# Nanobody swaps against a bacterial nucleotidyltransferase domain

The target is a bacterial polymerase beta nucleotidyltransferase domain-containing protein.

Target sequence: MVDKKIVAKVKFFIHKLEKSGLDISSAYFYGSCVSGNAKSHSDIDVAIISKGFTGDIAKDIKTILPALKEADSKIETVRFRPDDFRDENPLVWEIKNKGVRVF

Starting nanobody, numbered sequentially along the chain: EVQLVESGGGLVQAGGSLRLSCAASGSILSILAMGWYRQAPGKQRVVVASIRSDGDTLYSNSVKGRFTISRDNAKNTVYLQMNSLKPEDTAVYYCWLMDSPYTLYWGQGTQVTVSS

The two are predicted to dock like this:
Amino acid sequence: MVDKKIVAKVKFFIHKLEKSGLDISSAYFYGSCVSGNAKSHSDIDVAIISKGFTGDIAKDIKTILPALKEADSKIETVRFRPDDFRDENPLVWEIKNKGVRVF
Amino acid sequence: EVQLVESGGGLVQAGGSLRLSCAASGSILSILAMGWYRQAPGKQRVVVASIRSDGDTLYSNSVKGRFTISRDNAKNTVYLQMNSLKPEDTAVYYCWLMDSPYTLYWGQGTQVTVSS
Repeated sequence: MVDKKIVAKVKFFIHKLEKSGLDISSAYFYGSCVSGNAKSHSDIDVAIISKGFTGDIAKDIKTILPALKEADSKIETVRFRPDDFRDENPLVWEIKNKGVRVF
Repeated sequence: EVQLVESGGGLVQAGGSLRLSCAASGSILSILAMGWYRQAPGKQRVVVASIRSDGDTLYSNSVKGRFTISRDNAKNTVYLQMNSLKPEDTAVYYCWLMDSPYTLYWGQGTQVTVSS
């Protein structure tokens, strides 16, 4: 389903996040790369669940930015604390039901 | 911004049917998905159904086989056909829309009451 080159890029990114000390509970591909609608300019949409995230967008982006710069600039993230990764959020429900787990 | 307007709610006897509609308007970029959640009195808002831009659908187990979600892409409208209604289906039904890249909008809700 998901292109092997894309999987390798995201696994590298996740490895770098773990090496930097981020405790990752799970990660998923979602959006166009799992639906078969991906185009050559499409972003790689990855959901990352970690208790190391604060819920503050600016802080959490700073946490992942070094690993993102080493990986591929096409990776776009949504970040969740485990407590916020709940079905009451339609995005979370879509990720759990239609996404592809990568970690 | 984006506005969602629900309609079609009301009072119905158990075993009956209702059809909800939700029309989206405003500065929509590209609808990724639309759907319905519901909230019974004193309860958390819970999933009912969703439909993606490619037509793929998802249903909660409590409504599967009784409810059908559909959409009219030309009108940016989602529908929820609710058949074989039960008192347990009594809730405020909220439409939602996920616009690119992943912006979530909610409607104001429409009351559905199923009498025994």

All structures and effects on binding described here are computed predictions, not laboratory measurements.

## L29S, I31V, L32R and L58I

Binder Leu29, Ile31 and Leu32 in CDR1 make no lasting target contact, while Leu58 in CDR2 rests against target Trp93, Asn97 and Lys98. The four swaps together are predicted to be helpful, and this variant becomes the parent, the design that is edited next.

Ile58 meets target Trp93, Glu94 and Lys98, and Arg32 grazes Asp45. Binder Arg52 gains contact with target Gly31, while Ser50 loses its hydrogen bond to Glu94. Branched isoleucine may fit the helix better, but no single swap can be credited.

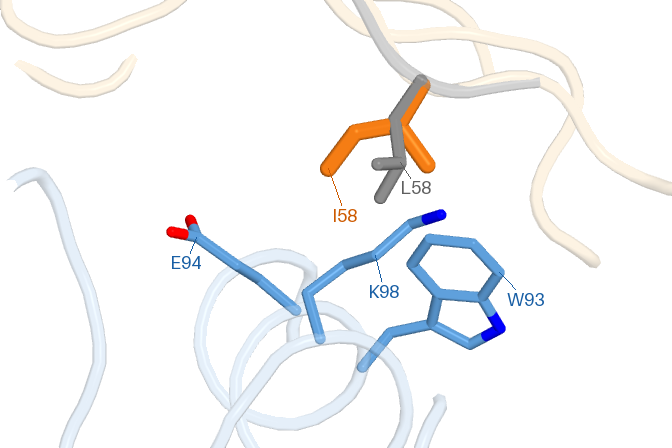
L58I near target Trp93, Glu94 and Lys98, with the old binder laid onto the new pose (old side chain gray, new orange, target blue). Only one of the repeated predictions is pictured each time, with dashes for its possible hydrogen bonds; only those that persist from model to model count as bonds in the text.

## S30G and R32K

In CDR1, Ser30 has no regular partner and Arg32 only brushes target Asp45. The pair is predicted to be harmless but brings no gain, so the parent stays. Neither new residue engages the target, which suggests that the Asp45 contact matters little.

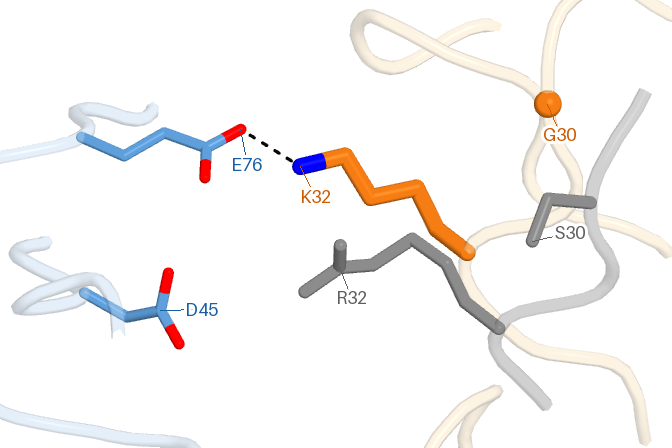
R32K and S30G, with target Asp45 and Glu76.

## R52L

Arg52 in CDR2 lies against target Gly31 and forms a salt bridge with Glu94. Leucine here is predicted to be helpful and is carried forward.

Leu52 rests against Glu94, binder Arg32 takes over the salt bridge, and Ser50 and Ile58 gain contact with target Trp93 and Asn97, respectively. A compact nonpolar side chain probably suits this spot, leaving the charge pairing to another residue.

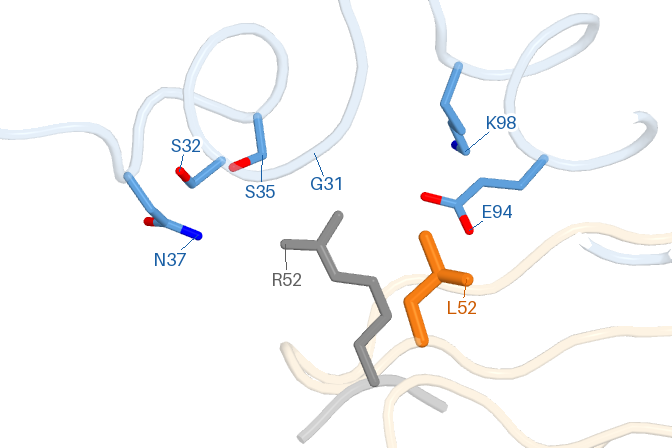
R52L, with target residues including Gly31, Glu94 and Lys98.

## A33R

Ala33 in CDR1 has no steady hold on the target. The model predicts arginine to be helpful, and the variant becomes the parent.

Arg33 lies along target Leu91 and Glu94 and replaces Arg32 in the Glu94 salt bridge. It likely succeeds by doing two jobs, covering nonpolar surface with its stem while its tip pairs with the acid.

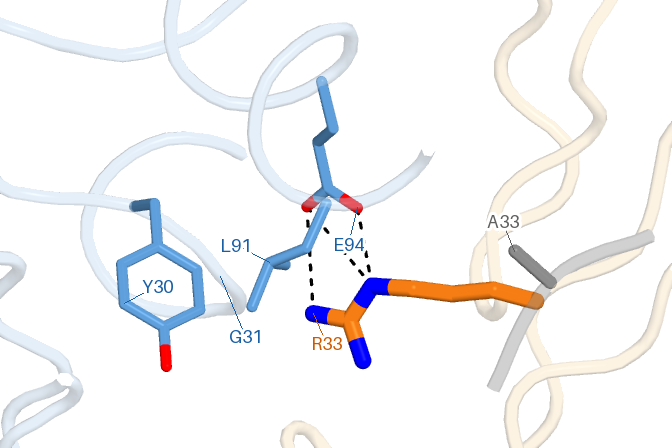
A33R, with target Tyr30, Gly31, Leu91 and Glu94.

## L104S

Leu104 in CDR3 sits against target Pro90. Serine is predicted to be very harmful, and the swap is dropped.

The model can no longer place the binder reliably. A small polar side chain probably cannot cover the proline ring, and the size of the loss marks this contact as a likely anchor.

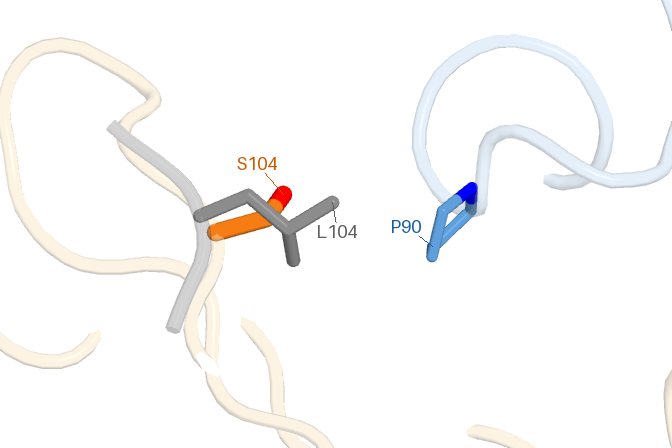
L104S, with target Pro90.

## D56S and I58T

In CDR2, Asp56 forms a salt bridge with target Lys98, and Ile58 spans Trp93, Glu94, Asn97 and Lys98. These swaps are predicted to be harmful, leaving the parent in place.

Ser56 hydrogen-bonds to target Asn37 instead, and both Thr58 and Leu52 are out of contact with Glu94. The lost charge pair, the reduced nonpolar bulk or both could be responsible.

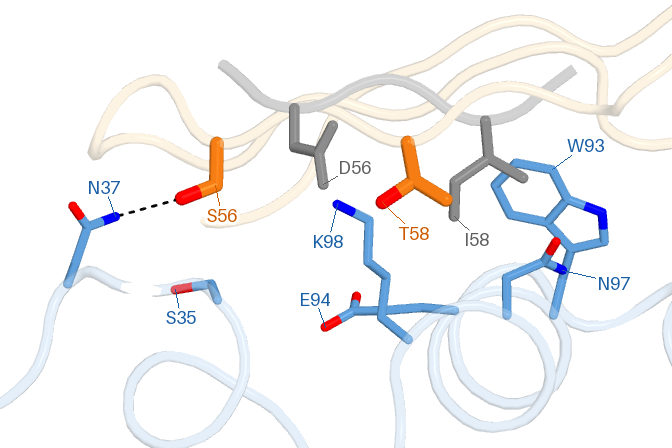
I58T and D56S, with target residues including Asn37, Trp93, Glu94 and Lys98.

## R32L, R33A, L52R and I58L

These swaps restore four starting residues. In the parent, Arg32 has no stable contact, Arg33 meets target Leu91 and Glu94, Leu52 touches Glu94, and Ile58 covers the helix from Trp93 to Lys98. The reversal is predicted to be harmful and is not kept.

Leu32 and Ala33 do not engage, Leu58 misses Glu94, and Arg52 supplies the salt bridge. It seems to matter which residue pairs with Glu94, though the four effects cannot be separated.

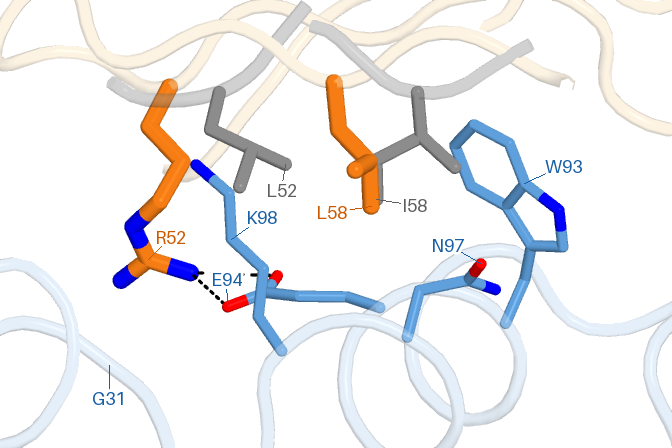
I58L and L52R, with target Gly31, Trp93, Glu94, Asn97 and Lys98.

## P101D

Pro101 in CDR3 contacts Val78 on a target strand. The prediction for aspartate is harmful, so proline stays.

Asp101 only skims target Ile57. Binder Arg32 gains a salt bridge with Glu76, but CDR2 loses contacts, including the bridge from Asp56 to target Lys98. Trading a rigid nonpolar ring for a charge may reshape CDR3 and shift the whole binder.

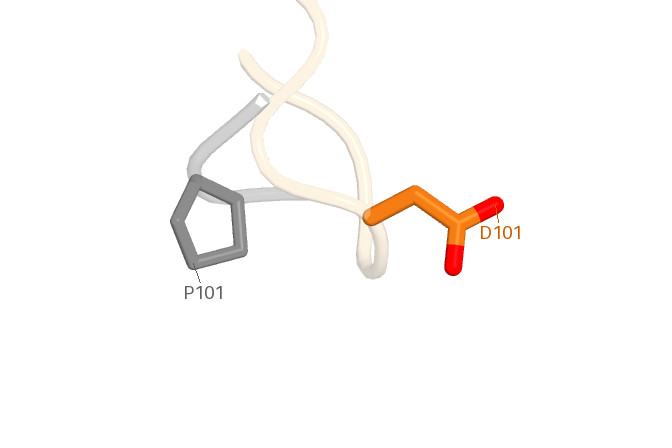
P101D, with the old binder laid onto the new pose and no target residue near enough to draw.

## R33H, S50W, D54Q and I58K

Arg33 in CDR1 pairs with target Glu94. In CDR2, Ser50 touches Trp93, Asp54 hydrogen-bonds to Asn37, and Ile58 lies along the helix bearing Trp93. This set is predicted to be severely harmful and is discarded.

No dependable pose emerges, so the reasons are conjecture. Histidine is shorter than arginine and mostly neutral, tryptophan may crowd Trp93, and lysine brings a like charge toward target Lys98.

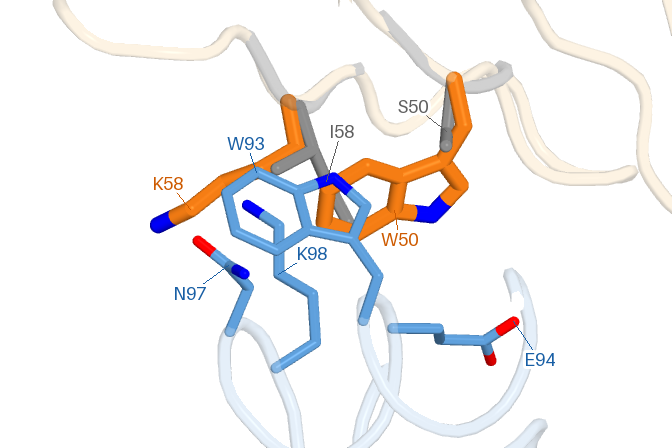
I58K and S50W, with the variant laid onto the parent's pose near target Trp93, Glu94, Asn97 and Lys98.

## R33V and P101N

Binder Arg33 engages target Leu91 and Glu94, while Pro101 touches Val78. Replacing both is predicted to be very harmful, and the parent stands.

The binder's placement becomes uncertain. Valine cannot form a salt bridge and asparagine lacks proline's rigidity, so either swap could contribute.

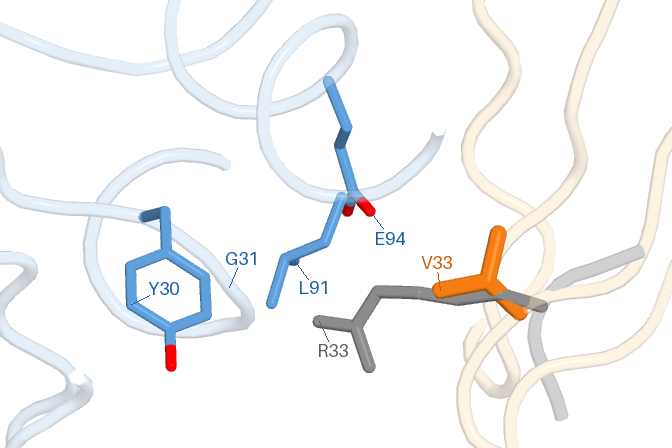
R33V, with target Tyr30, Gly31, Leu91 and Glu94.

## D54N and D56T

Asp54 in CDR2 hydrogen-bonds to target Asn37, and Asp56 pairs with Lys98. Neutralizing both comes out as harmful in the prediction, so the aspartates remain.

Thr56 hydrogen-bonds to Asn37, which Asn54 now hardly reaches. Binder Leu52 and Ile58 lose contact with target Glu94 and Asn97, respectively. Without the Lys98 salt bridge, CDR2 may sit more loosely on the helix.

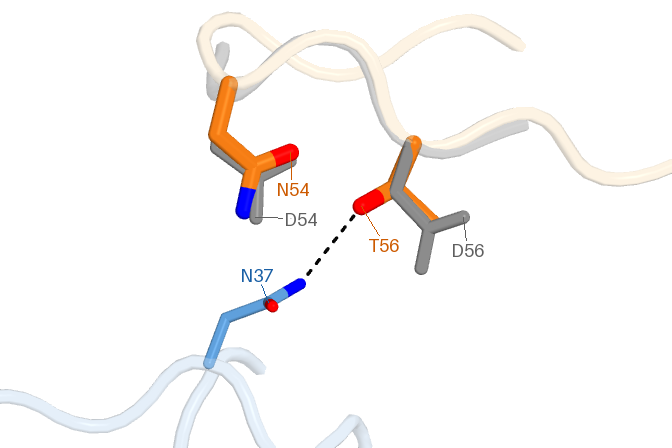
D54N and D56T near target Asn37, with the old binder laid onto the new pose.

## D56T and L104P

Asp56 in CDR2 holds target Lys98, and Leu104 in CDR3 covers Pro90. This variant is set aside, as the swaps are predicted to be strongly harmful.

Thr56 makes only glancing contact with target Ser35 and Asn37, while Pro104 still meets Pro90. The loss exceeds that of the previous variant, which also has Thr56, so suspicion falls on Pro104. Touching Pro90 may not suffice without leucine's reach and backbone geometry.

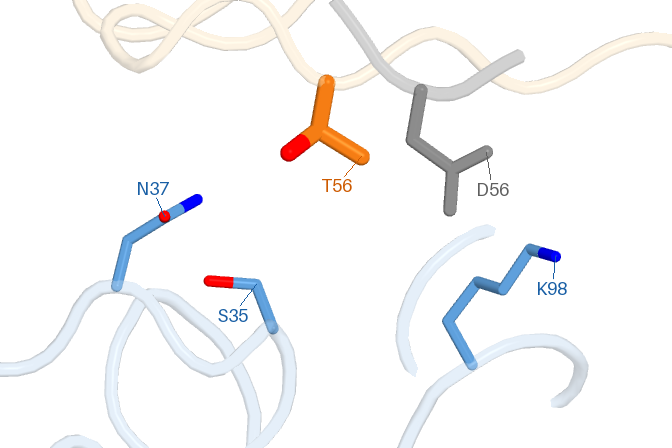
D56T, with target Ser35, Asn37 and Lys98.

## D56H and Y59P

In CDR2, Asp56 bridges to target Lys98 and Tyr59 lightly touches Trp93. The combination is predicted to be harmful and is not adopted.

His56 brushes target Ser35 and Asn37, Pro59 keeps the faint Trp93 contact, and Leu52 and Ile58 again lose contacts. The missing salt bridge is a recurring suspect, although proline could also disturb the binder's backbone.

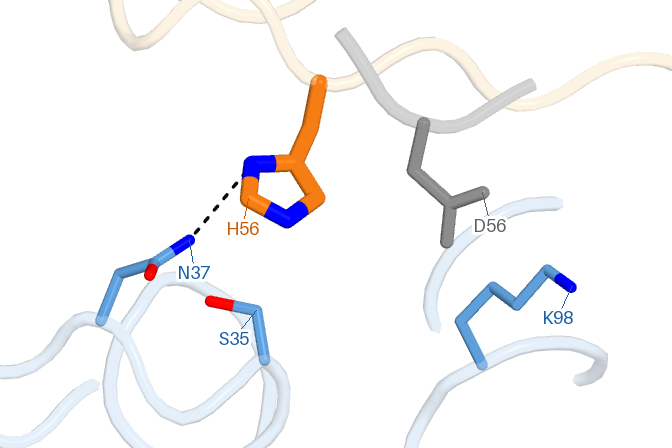
D56H, with target Ser35, Asn37 and Lys98.

## S30G and S53P

Neither Ser30 in CDR1 nor Ser53 in CDR2 has a persistent target contact. Together the swaps are predicted to be helpful, giving a new parent.

Gly30 and Pro53 also stay clear of the target, and Asp54 loses its hydrogen bond to target Asn37, so contacts do not explain the gain. S30G brought no benefit alongside R32K, which hints that proline steadies CDR2, but S53P is not tested alone.

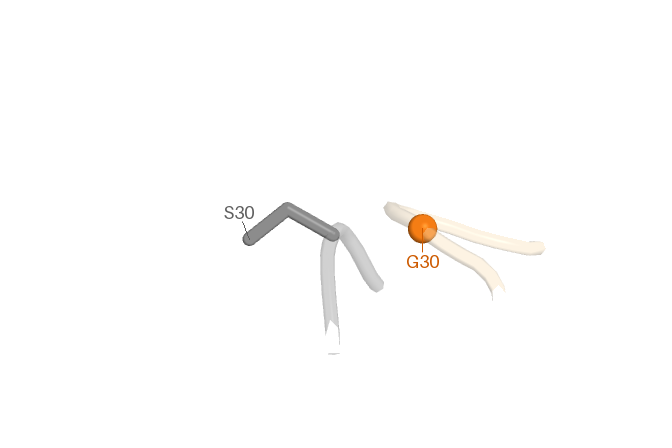
S30G, with no target residue close enough to draw.

## L52R and L104N

Leu52 in CDR2 rests on target Glu94, and Leu104 in CDR3 on Pro90. Exchanging both is predicted to be very harmful, and the leucines are kept.

The model finds no trustworthy arrangement of the complex. Polar asparagine probably fails against Pro90 as serine does, and Arg52 may add to the loss.

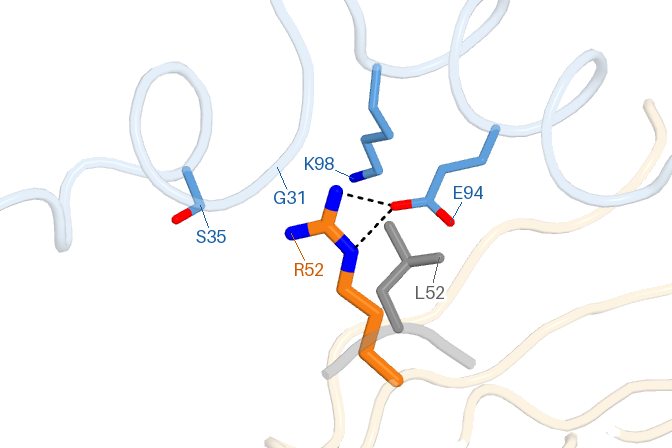
L52R, with target Gly31, Ser35, Glu94 and Lys98.

## S100G

Ser100 in CDR3 has no lasting partner on the target. Glycine is predicted to be harmless, with no real gain, so the parent is unchanged. Gly100 makes no steady contact either, suggesting that this side chain contributes little.

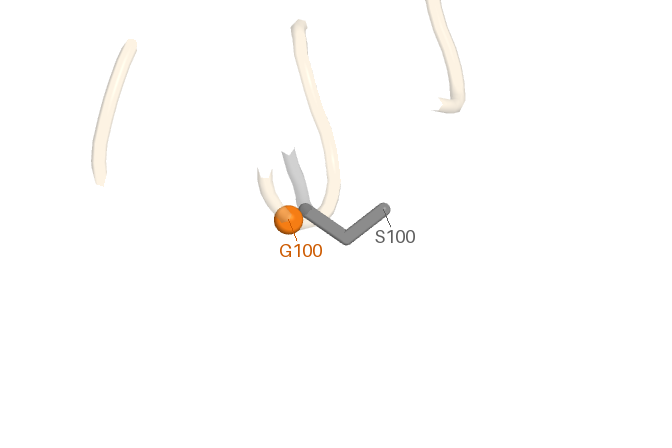
S100G, with no target residue within drawing range.

## R33M, I58L, D99E and L104N

Arg33 meets target Leu91 and Glu94, Ile58 covers the helix from Trp93 to Lys98, and Leu104 sits on Pro90. Asp99 in CDR3 has no regular contact. The model predicts these swaps to be severely harmful, and none is kept.

Met33 touches Glu94 but loses Leu91, and the salt bridge passes to Arg32. Leu58 misses Glu94, Glu99 stays unengaged, and Asn104 scarcely reaches Pro90. Given the other variants at 104, that swap is a likely cause, possibly compounded by the loss of Arg33.

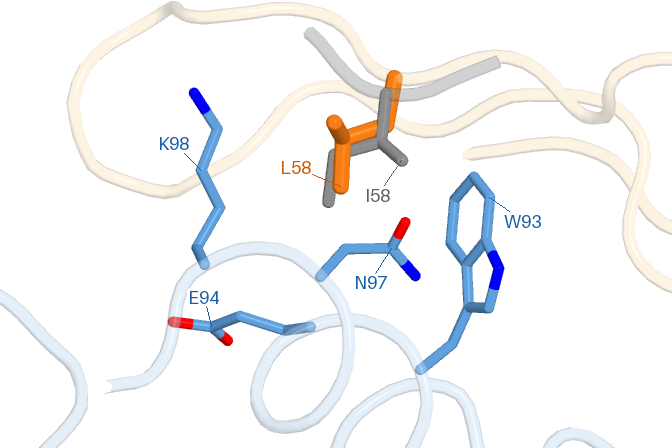
I58L, with target Trp93, Glu94, Asn97 and Lys98.

## L52R

Leu52 in CDR2 lies against target Glu94, which is already paired with Arg33. Arginine on its own is predicted to be harmful, so leucine stays.

Arg52 touches target Gly31 and forms its own salt bridge with Glu94, and Asp54 gains hydrogen bonds to Ser35 and Asn37. However, binder Val47 loses contact with target Asp87, and Tyr102 loses its hydrogen bond to the Thr77 backbone. As the earlier R52L result also suggests, a bulky charge here may compromise the overall fit despite its polar contacts.

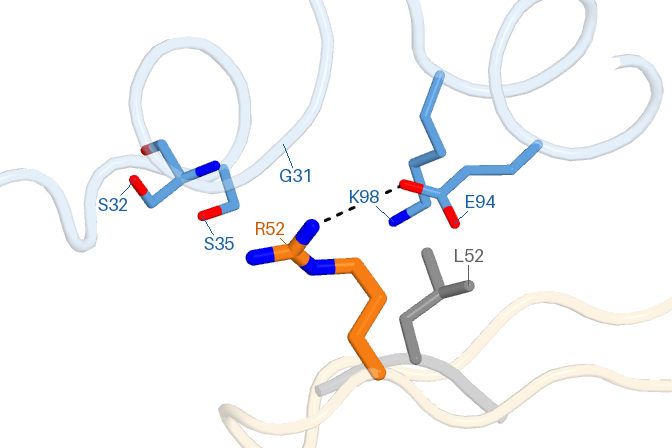
L52R, with target Gly31, Ser32, Ser35, Glu94 and Lys98.

## The best design

The best design carries L29S, S30G, I31V, L32R, A33R, R52L, S53P and L58I. It is predicted to bind far better than the start, with a confidently modelled interface.

Final sequence: EVQLVESGGGLVQAGGSLRLSCAASGSISGVRRMGWYRQAPGKQRVVVASILPDGDTIYSNSVKGRFTISRDNAKNTVYLQMNSLKPEDTAVYYCWLMDSPYTLYWGQGTQVTVSS

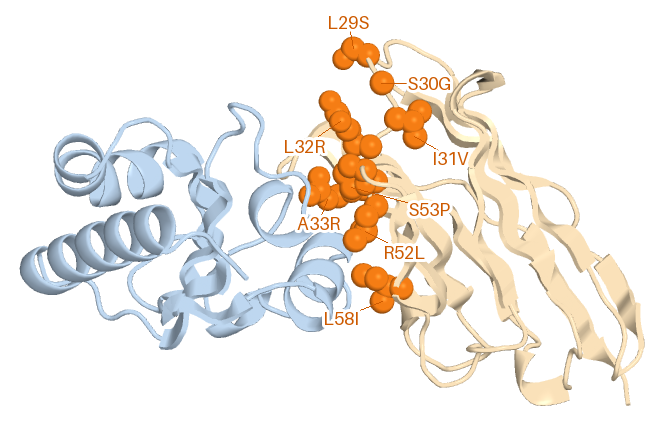
The whole final complex, with the target pale blue, the binder pale orange and side chains that differ from the start as orange spheres.

## What the predictions favor

The interface centers on the target's stretch from Asp87 to Lys98. The predictions favor nonpolar cover for its Pro90 and Leu91, supplied by binder Leu104, Trp96, Tyr37 and Met98. Tyr37 also hydrogen-bonds to the Asp87 backbone, Val47 and Ser50 flank Trp93, and Tyr102 reaches target Ile57 and the Thr77 backbone. Of these binder positions, only 104 is varied alone, and every variant replacing its leucine suffers a large predicted loss.

At target Glu94, the favored arrangement is arginine at binder position 33 with leucine at 52. Isoleucine at 58 appears to suit the surface from Trp93 to Lys98, and aspartate at 56 complements Lys98, although neither is tested in isolation. Prolines at 53 and 101 may help by shaping their loops, while 30 and 100 tolerate glycine.

The predictions argue against serine, asparagine or proline at binder position 104, arginine at 52, aspartate at 101, and giving up the charges at 33 and 56. Extra salt bridges and hydrogen bonds do not by themselves improve predicted binding, so the central fit is the thing to preserve.